# Substitutions in a minibinder against a DUF1795 protein

The target is a DUF1795 domain-containing protein from Winogradskyella, and the sequence used here may be one domain of it. The binding site spans several strands and the helices and loops around them, mixing hydrophobic side chains with charged ones.

Target sequence: MKKLIFLFVLTFSFIAFSQVNKLNFEDVKFDIEVDESIYIHKKENSYFTETQSSAMQFNLLPKSYGELKKRMLESQKESYKEEIEINDVKMLLMRTTQVNDDVEYTIAIYCKEINTNSTLVLNSFYKTEEEKIMKPLIEKAVLSAKLKE

The binder has 74 residues and meets this site with helix 2, helix 3 and the loop between them.

Starting binder: SIERVRRRLLRELRRRGIRETPVVELAVPIFLSTVEALGLDDEEVLELAIRQFLKWAEYAQEIYERRRRRRRRR

Here is the predicted structure of the unmutated complex.
């Protein structure tokens, strides 16, 4: 049955495409300007301060910036969510707070377009009381982030 | 649903032996906020996001355990 052979080839092609997509986005390396005197723990796309009171994780998602913006605007989640501009670069910013062990943390999620089909997503947190120090460091990092060639 | 993603994530953390350290306890809601706020409902994208989170969480645990061992030796 030639239709069964054709379906098998199509199925195999989808599996191969999915694996390539996963490898490209899972193993991505970025060039990022991070203050490593403060974020002293660094591995791949993950950065932590000495006591883990602040962290950054940089990811590449196979979703366009426009699609993520649309999803963010459609979200029913009650939180700060806006499109912002830093040095003429548009980003999505979603921000909330959470108390953990009686300490208030600010959670900040940034999205920045990398190319037509992919978006950098930064997940970050810091102690809310340290915002004046930590927020500029995180925003400099996300603004500088680009794919490593 | 977001609760199903939460249960899936917690199951993956347990399977990998990642303990509920303070950083991981904080990080789980952060991940769920990202998934919810960005509407990450495509299975391929969600699986990628979960794998990326688990790598980060493993590293967070390594740092925590290193610090804990030093305190015990003091």
């Amino acid at each position: 049955m030639k239709k069964l052979i054709f379906l098998f080839v199509l199925t195999f092609s989808f599996i191969a495409f999915s694996q390539v997509n996963k490898l490209n986005f899972e193993d991505v390396k970025f060039d990022i300007e991070v203050d490593e005197s403060i974020y002293i723990h660094k591995k791949e796309n993950s950065y932590f301060t000495e006591t883990q009171s602040s962290a950054m994780q940089f990811n590449l998602l196979p979703k366009s910036y426009g699609e993520l913006k649309k999803r963010m605007l459609e979200s029913q989640k009650e939180s700060y969510k806006e499109e912002i501009e830093i040095n003429d670069v548009k980003m999505l910013l979603m921000r909330t707070t959470q108390v953990n062990d009686d300490v208030e943390y600010t959670i900040a999620i940034y999205c920045k377009e990398i190319n037509t089909n992919s978006t950098l997503v930064l997940n970050s947190f810091y102690k809310t009381e340290e915002e004046k120090i930590m927020k500029p460091l995180i925003e400099k990092a996300v603004l500088s982030a680009k794919l490593k060639e | 649903s977001i609760e199903r993603v939460r249960r899936r994530l917690l199951r993956e953390l347990r399977r990998r032996g990642i303990r509920e350290t303070p950083v991981v306890e904080l990080a789980v809601p952060i991940f769920l906020s990202t998934v919810e706020a960005l509407g990450l409902d495509d299975e391929e994208v969600l699986e990628l996001a979960i794998r990326q989170f688990l790598k980060w969480a493993e590293y967070a645990q390594e740092i925590y355990e290193r610090r804990r061992r030093r305190r015990r030796r003091r």

All structures and binding changes here are computational predictions, not laboratory measurements. Each trial modifies the parent sequence, meaning the best design so far, and its substitutions are kept only if the result is superior. Substituted residues always belong to the binder, and the partners they touch belong to the target.

## Trial 1: L40N and E44Q

In the binder's loop, L40 rests against target L61, while binder E44 in helix 3 only grazes S18 and N21. Predicted affinity falls. N40 finds no stable partner, and Q44 merely brushes target K22. Losing the hydrophobic contact between the leucines is the likelier cause, though neither substitution is tested alone.

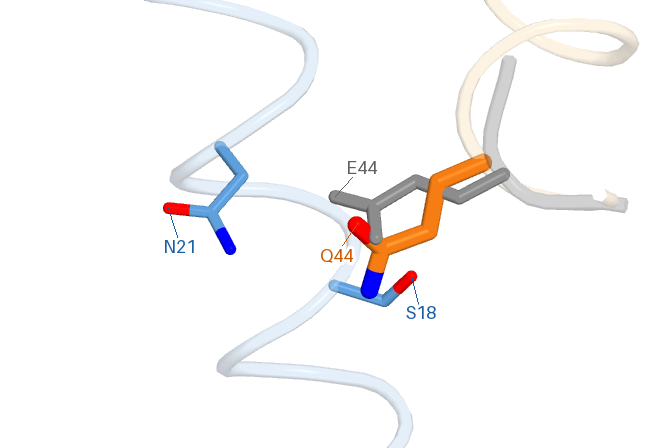
E44Q beside target S18 and N21, with the old side chain in gray, the new one in orange and target residues in blue. Here and below, any dashes link polar atoms that lie close in one sampled model; a bond that most other predictions lack is treated as absent in the text.

## Trial 2: L26F, R51K and I63P

L26 in helix 2 lies against target Q98, Y105 and F125. In helix 3, R51 touches K22 and E26, and I63 touches target H41, F48 and Q52. The result is a large predicted loss. F26 reaches further, to N100 and I107, and K51 forms a salt bridge with E26, but P63 retains only H41. Proline lacks the backbone NH that a helix uses for hydrogen bonding, so it may distort helix 3.

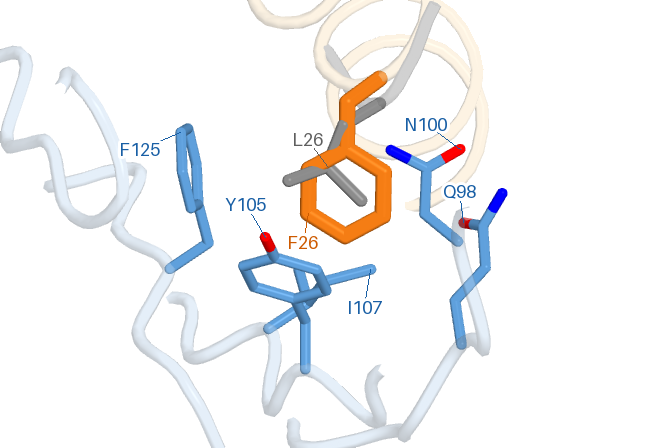
L26F among target Q98, N100, Y105, I107 and F125.

## Trial 3: I30T and A37D

Both positions are in helix 2, where I30 contacts target I107 and F125, and A37 contacts M94. Predicted affinity rises, and this design becomes the parent sequence. T30 keeps I107 and trades F125 for N123. D37 keeps M94, reaches K81 and forms a salt bridge with K77. A polar side chain plausibly suits these lysines better than alanine does, although threonine may share the credit.

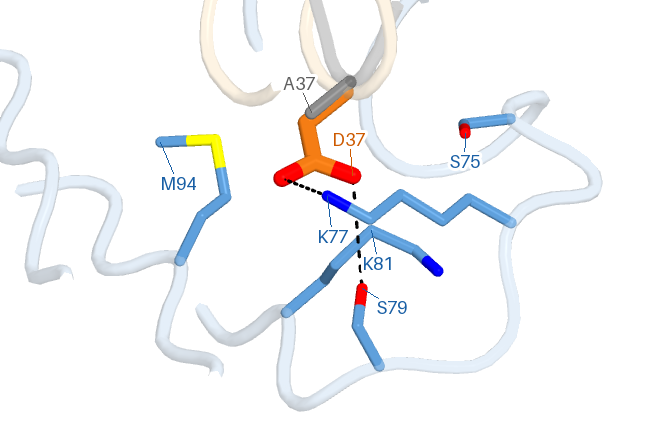
A37D with target S75, K77, S79, K81 and M94.

## Trial 4: A27K, D37V and Y64S

A27 in helix 2 skims target F125, D37 pairs with K77, and Y64 in helix 3 skims target Q52. The variant is inferior by the score. K27 and S64 gain hydrogen bonds to target N123 and Q52 respectively, but V37 cannot keep the salt bridge. Placing valine beside lysines, and a lysine against hydrophobic I107 and F125, may outweigh the new bonds.

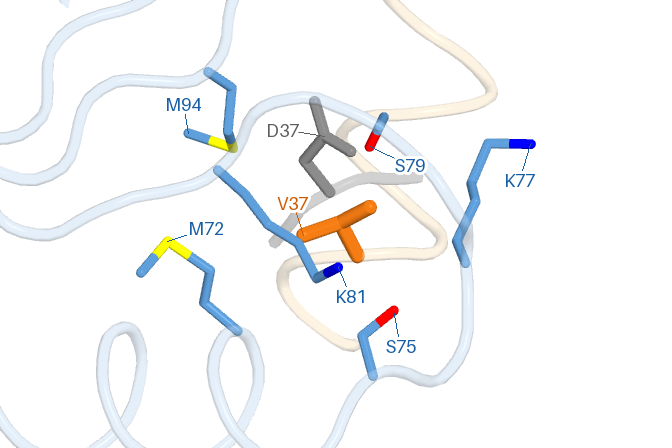
D37V near target M72, K77, K81 and M94.

## Trial 5: V23R and Y59F

V23 in helix 2 touches target F48 and Q52. Y59 in helix 3 lies across H41, K42, K43, S46 and F48, hydrogen bonding to the K42 backbone. The pair is predicted to weaken binding. R23 hydrogen bonds to target N100, Y105 and the Q52 backbone, while F59 keeps the ring contacts without the hydrogen bond. The cost could come from that missing bond or from partly burying arginine's charge.

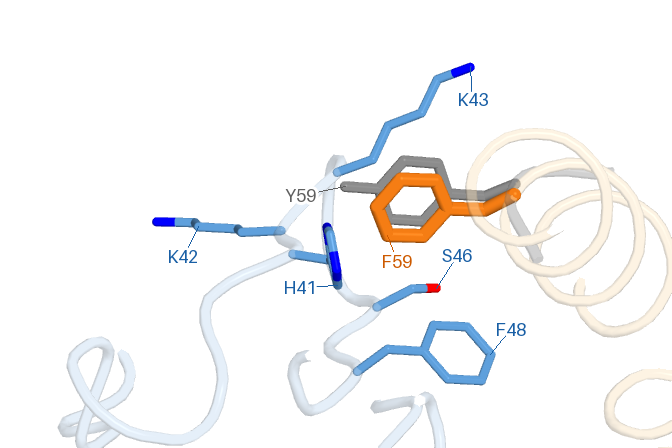
Y59F against target H41, K42, K43, S46 and F48.

## Trial 6: S33D, G39E and W56Y

S33 in helix 2 hydrogen bonds to target K77, as the backbone of loop residue G39 does to R71. W56 in helix 3 nestles among S46, F48, A55, M56, Q57, N123 and F125. Together the substitutions give a predicted loss. D33 pairs with K77 and E39 keeps the backbone bond, but Y56 no longer reaches M56, N123 or F125. Its smaller, hydroxyl-bearing ring may suit this pocket less well.

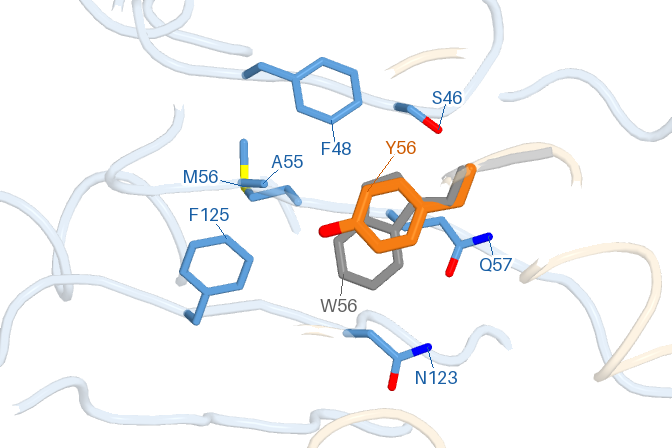
W56Y among target F48, A55, M56, Q57, N123 and F125.

## Trial 7: D41N, Y59I and E62L

Loop residue D41 forms a salt bridge with target R71, and E62 in helix 3 forms one with K43, which binder Y59 also covers. Predicted affinity holds about level, so the parent sequence stays. Those bridges disappear, and I59 retains only K43, S46 and F48. The lost contacts seem dispensable, though a new bridge from binder K55 to target E44 may compensate.

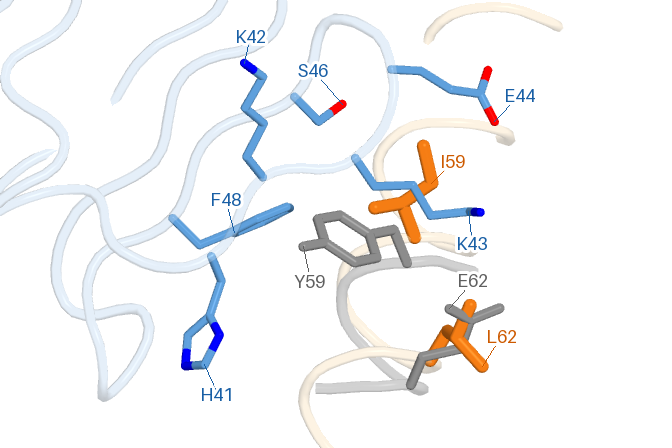
Y59I and E62L with target H41, K42, K43, E44, S46 and F48.

## Trial 8: W56K and R67D

W56 fills the pocket by target F48 and F125, and R67, further along helix 3, leans on T51. Predicted affinity falls. K56 touches S46 and Q57 and hydrogen bonds to N59, but leaves the aromatic residues behind. D67 only grazes H41 and E50. A flexible, charged chain is probably a poor replacement for a broad ring.

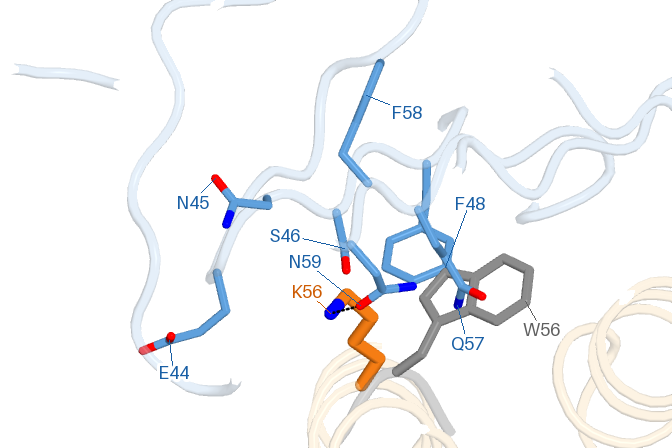
W56K near target S46, F48, Q57 and N59.

## Trial 9: E36M and L40T

E36 in helix 2 lies against target K77, and L40 against L61. This combination is predicted to weaken binding sharply. Both new side chains lose those partners and only brush R71, while binder L38 loses target C111. As in trial 1, a polar residue at position 40 gives up L61, suggesting that leucine helps seat the loop. Removing the acid beside K77 may add to the cost.

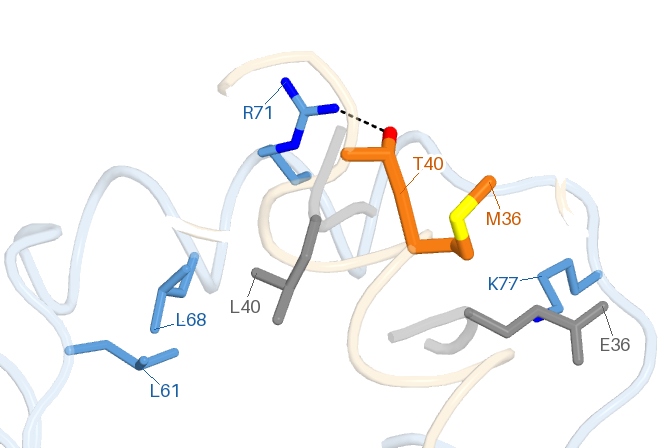
L40T and E36M with target L61, L68, R71 and K77.

## Trial 10: T34A and Q52W

T34 in helix 2 touches target I109 and hydrogen bonds to N123. Binder Q52 in helix 3 hydrogen bonds to the backbones of F25 and L60. The variant roughly ties with the parent sequence. Those bonds vanish, but A34 still touches I109, and W52 rests on N45 and N59 while keeping its own backbone bond to Q57. The added packing may offset the lost polar contacts.

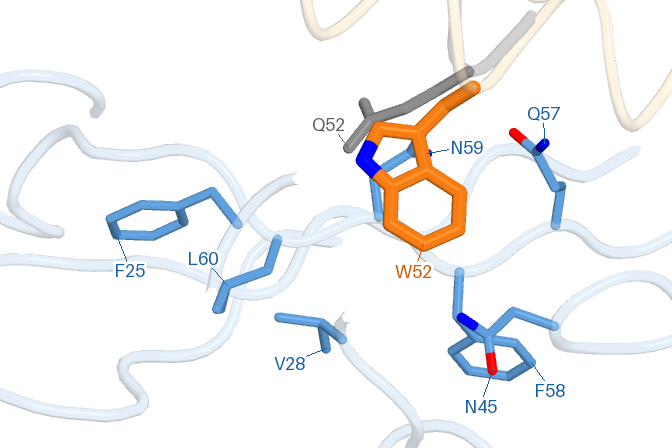
Binder Q52W among target F25, N45, Q57, N59 and L60.

## Trial 11: L26S and E62K

L26 sits against target N100, Y105 and F125, while E62 pairs with K43. Predicted affinity falls steeply. S26 hydrogen bonds to N100 but loses the aromatic rings, and K62 puts a positive charge beside K43. Since trial 7 tolerates losing that salt bridge, the likelier causes are lost hydrophobic packing, new repulsion, or both.

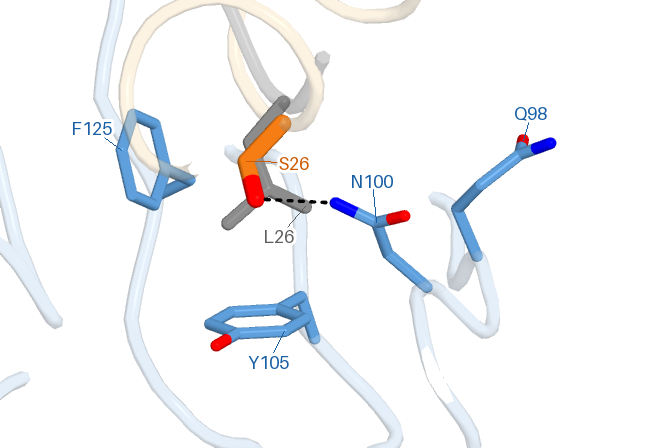
L26S beside target Q98, N100, Y105 and F125.

## Trial 12: V23Y, L38F and E62D

V23 contacts target F48 and Q52, and E62 pairs with K43. L38, at the end of helix 2, tucks among L68, M94, C111 and V121. There is little predicted change. Y23 extends to A55, Q57 and F125, F38 exchanges V121 for M72, L92 and I109, and the shorter D62 loses K43. Positions 23 and 38 appear to have room for rings, with no evident net benefit in this combination.

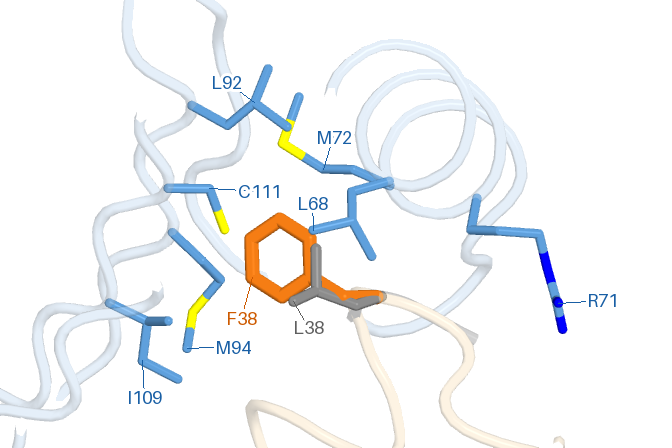
L38F among target L68, M72, L92, M94, I109 and C111.

## Trial 13: A27I, D37N and V45D

A27 scarcely reaches target F125, D37 pairs with K77, and V45 in helix 3 lies against K63. The variant is superior by the score and becomes the parent sequence. I27 now rests on F125, and D45 forms a salt bridge with K63. N37 loses its bridge but stays against K77 and hydrogen bonds to S79. Any of these could contribute, and position 37 may need polarity more than charge.

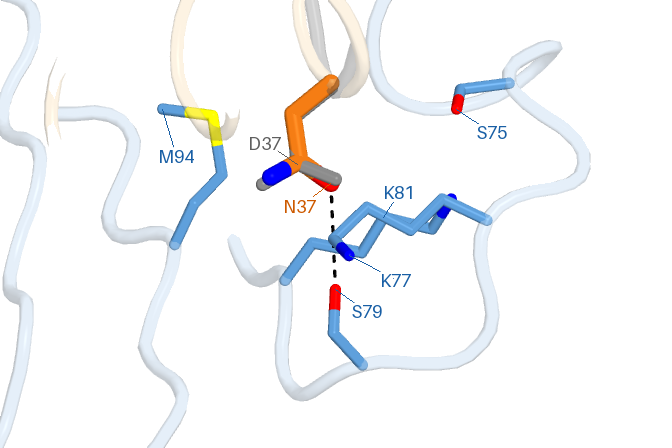
D37N with target S75, K77, S79, K81 and M94.

## Trial 14: R51N, Q52T and Y64L

R51 forms a salt bridge with target E26 but sits near the like charge of K22. Binder Q52 bonds to the F25 and L60 backbones, and Y64 grazes target Q52. Predicted affinity is essentially unchanged. N51 hydrogen bonds to E26, T52 does so to N59, and L64 settles against target Q52. These positions seem able to exchange one set of contacts for another.

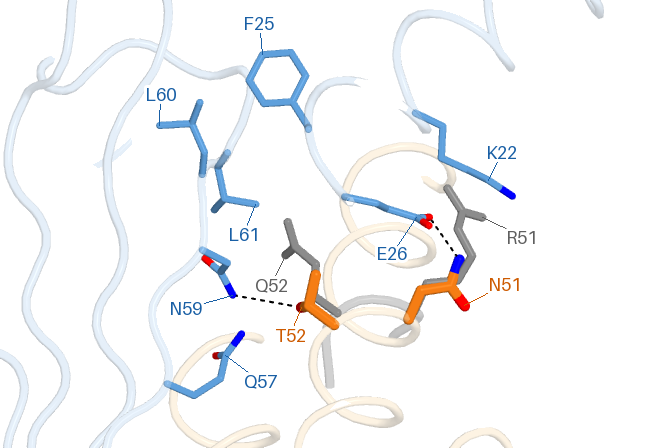
Binder Q52T and R51N near target K22, F25, E26, N59 and L60.

## Trial 15: E47Y and E62Q

These helix 3 glutamates form salt bridges, E47 with target K22 and E62 with K43. Neither a clear gain nor a clear loss is predicted. Y47 has no lasting partner, while Q62 hydrogen bonds to K43. The bridges probably add little, as is common where water competes for charged groups.

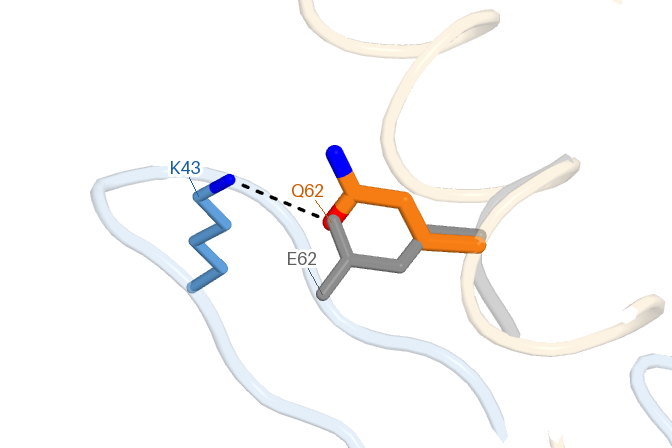
E62Q beside target K43.

## Trial 16: I27W and L48S

I27 touches target F125, and L48 in helix 3 fits against F25, E26 and P62. A predicted loss follows. W27 adds A55 and Q57, whereas S48 hydrogen bonds to E26 but gives up F25 and P62. Uncovering that hydrophobic patch is a plausible cause, although the bulky tryptophan may also shift helix 2.

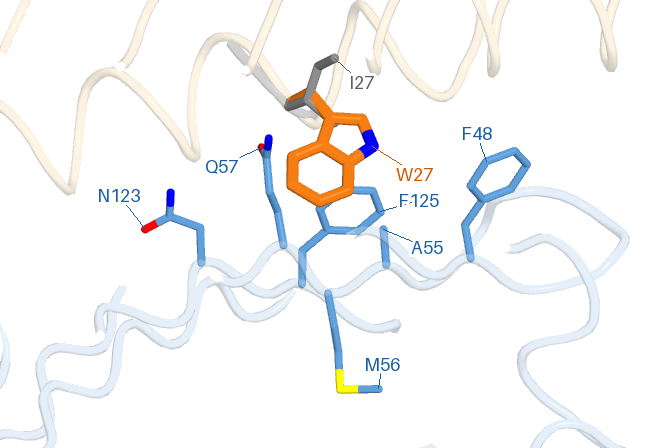
I27W among target F48, A55, Q57 and F125.

## Trial 17: F31K, W56F and Y59F

F31 in helix 2 has no consistent target partner, W56 occupies its pocket by F48, and Y59 bonds to the K42 backbone. By the score, the variant is about level with the parent sequence. K31 brushes N59 and N123. F56 keeps F48, A55, M56 and Q57 but loses N123 and F125, and F59 keeps its ring contacts. A nonpolar ring may therefore suffice at position 56, and the tolerance of Y59F here points toward V23R as the problem in trial 5.

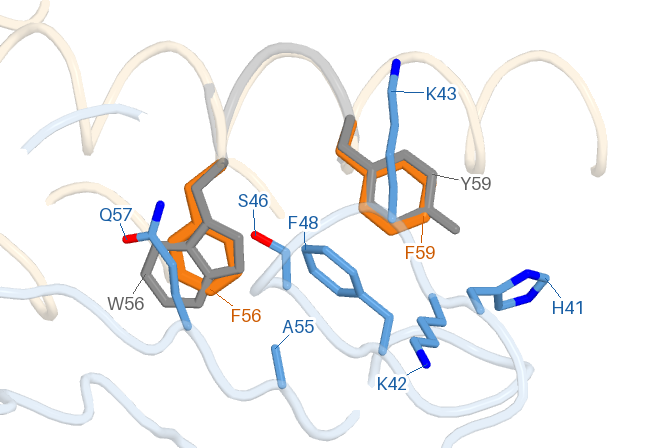
W56F and Y59F with target H41, K42, K43, F48, A55 and Q57.

## The resulting design

The best design comes from trial 13 and carries A27I, I30T, A37N and V45D relative to the start. Its predicted affinity is higher than the starting binder's, and its interface is modelled with confidence.

Final binder: SIERVRRRLLRELRRRGIRETPVVELIVPTFLSTVENLGLDDEEDLELAIRQFLKWAEYAQEIYERRRRRRRRR

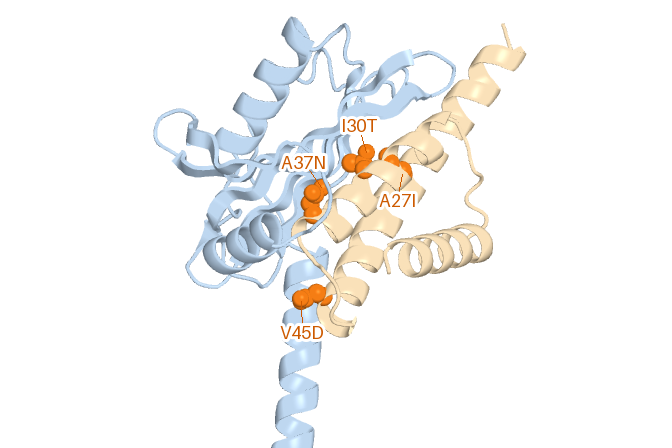
The whole final complex, with the target in pale blue, the binder in pale orange and side chains that differ from the start as orange spheres.

## What this target wants from a binder

Every trial combines substitutions, so preferences at single positions are inferences. The predictions favor hydrophobic anchors along the binder: L26 against target Y105 and F125, L40 against L61, and L48 against F25 and P62. They favor tryptophan or phenylalanine at binder position 56, by target F48 and M56, and accept leucine or phenylalanine at 38, by target L68 and M94.

Around these anchors, the favored combination has isoleucine at 27 against target F125, threonine at 30 by N123, a polar residue at 37 by K77, and aspartate at 45 facing K63. Binder positions 34, 41, 47, 52, 59 and 62 look more forgiving, despite their hydrogen bonds and salt bridges.

The predictions argue against polar or charged replacements for the anchors, proline within helix 3, and positive charge at binder positions 23, 27 or 62. In these trials, new hydrogen bonds do not restore predicted affinity when an anchor's hydrophobic contacts are lost.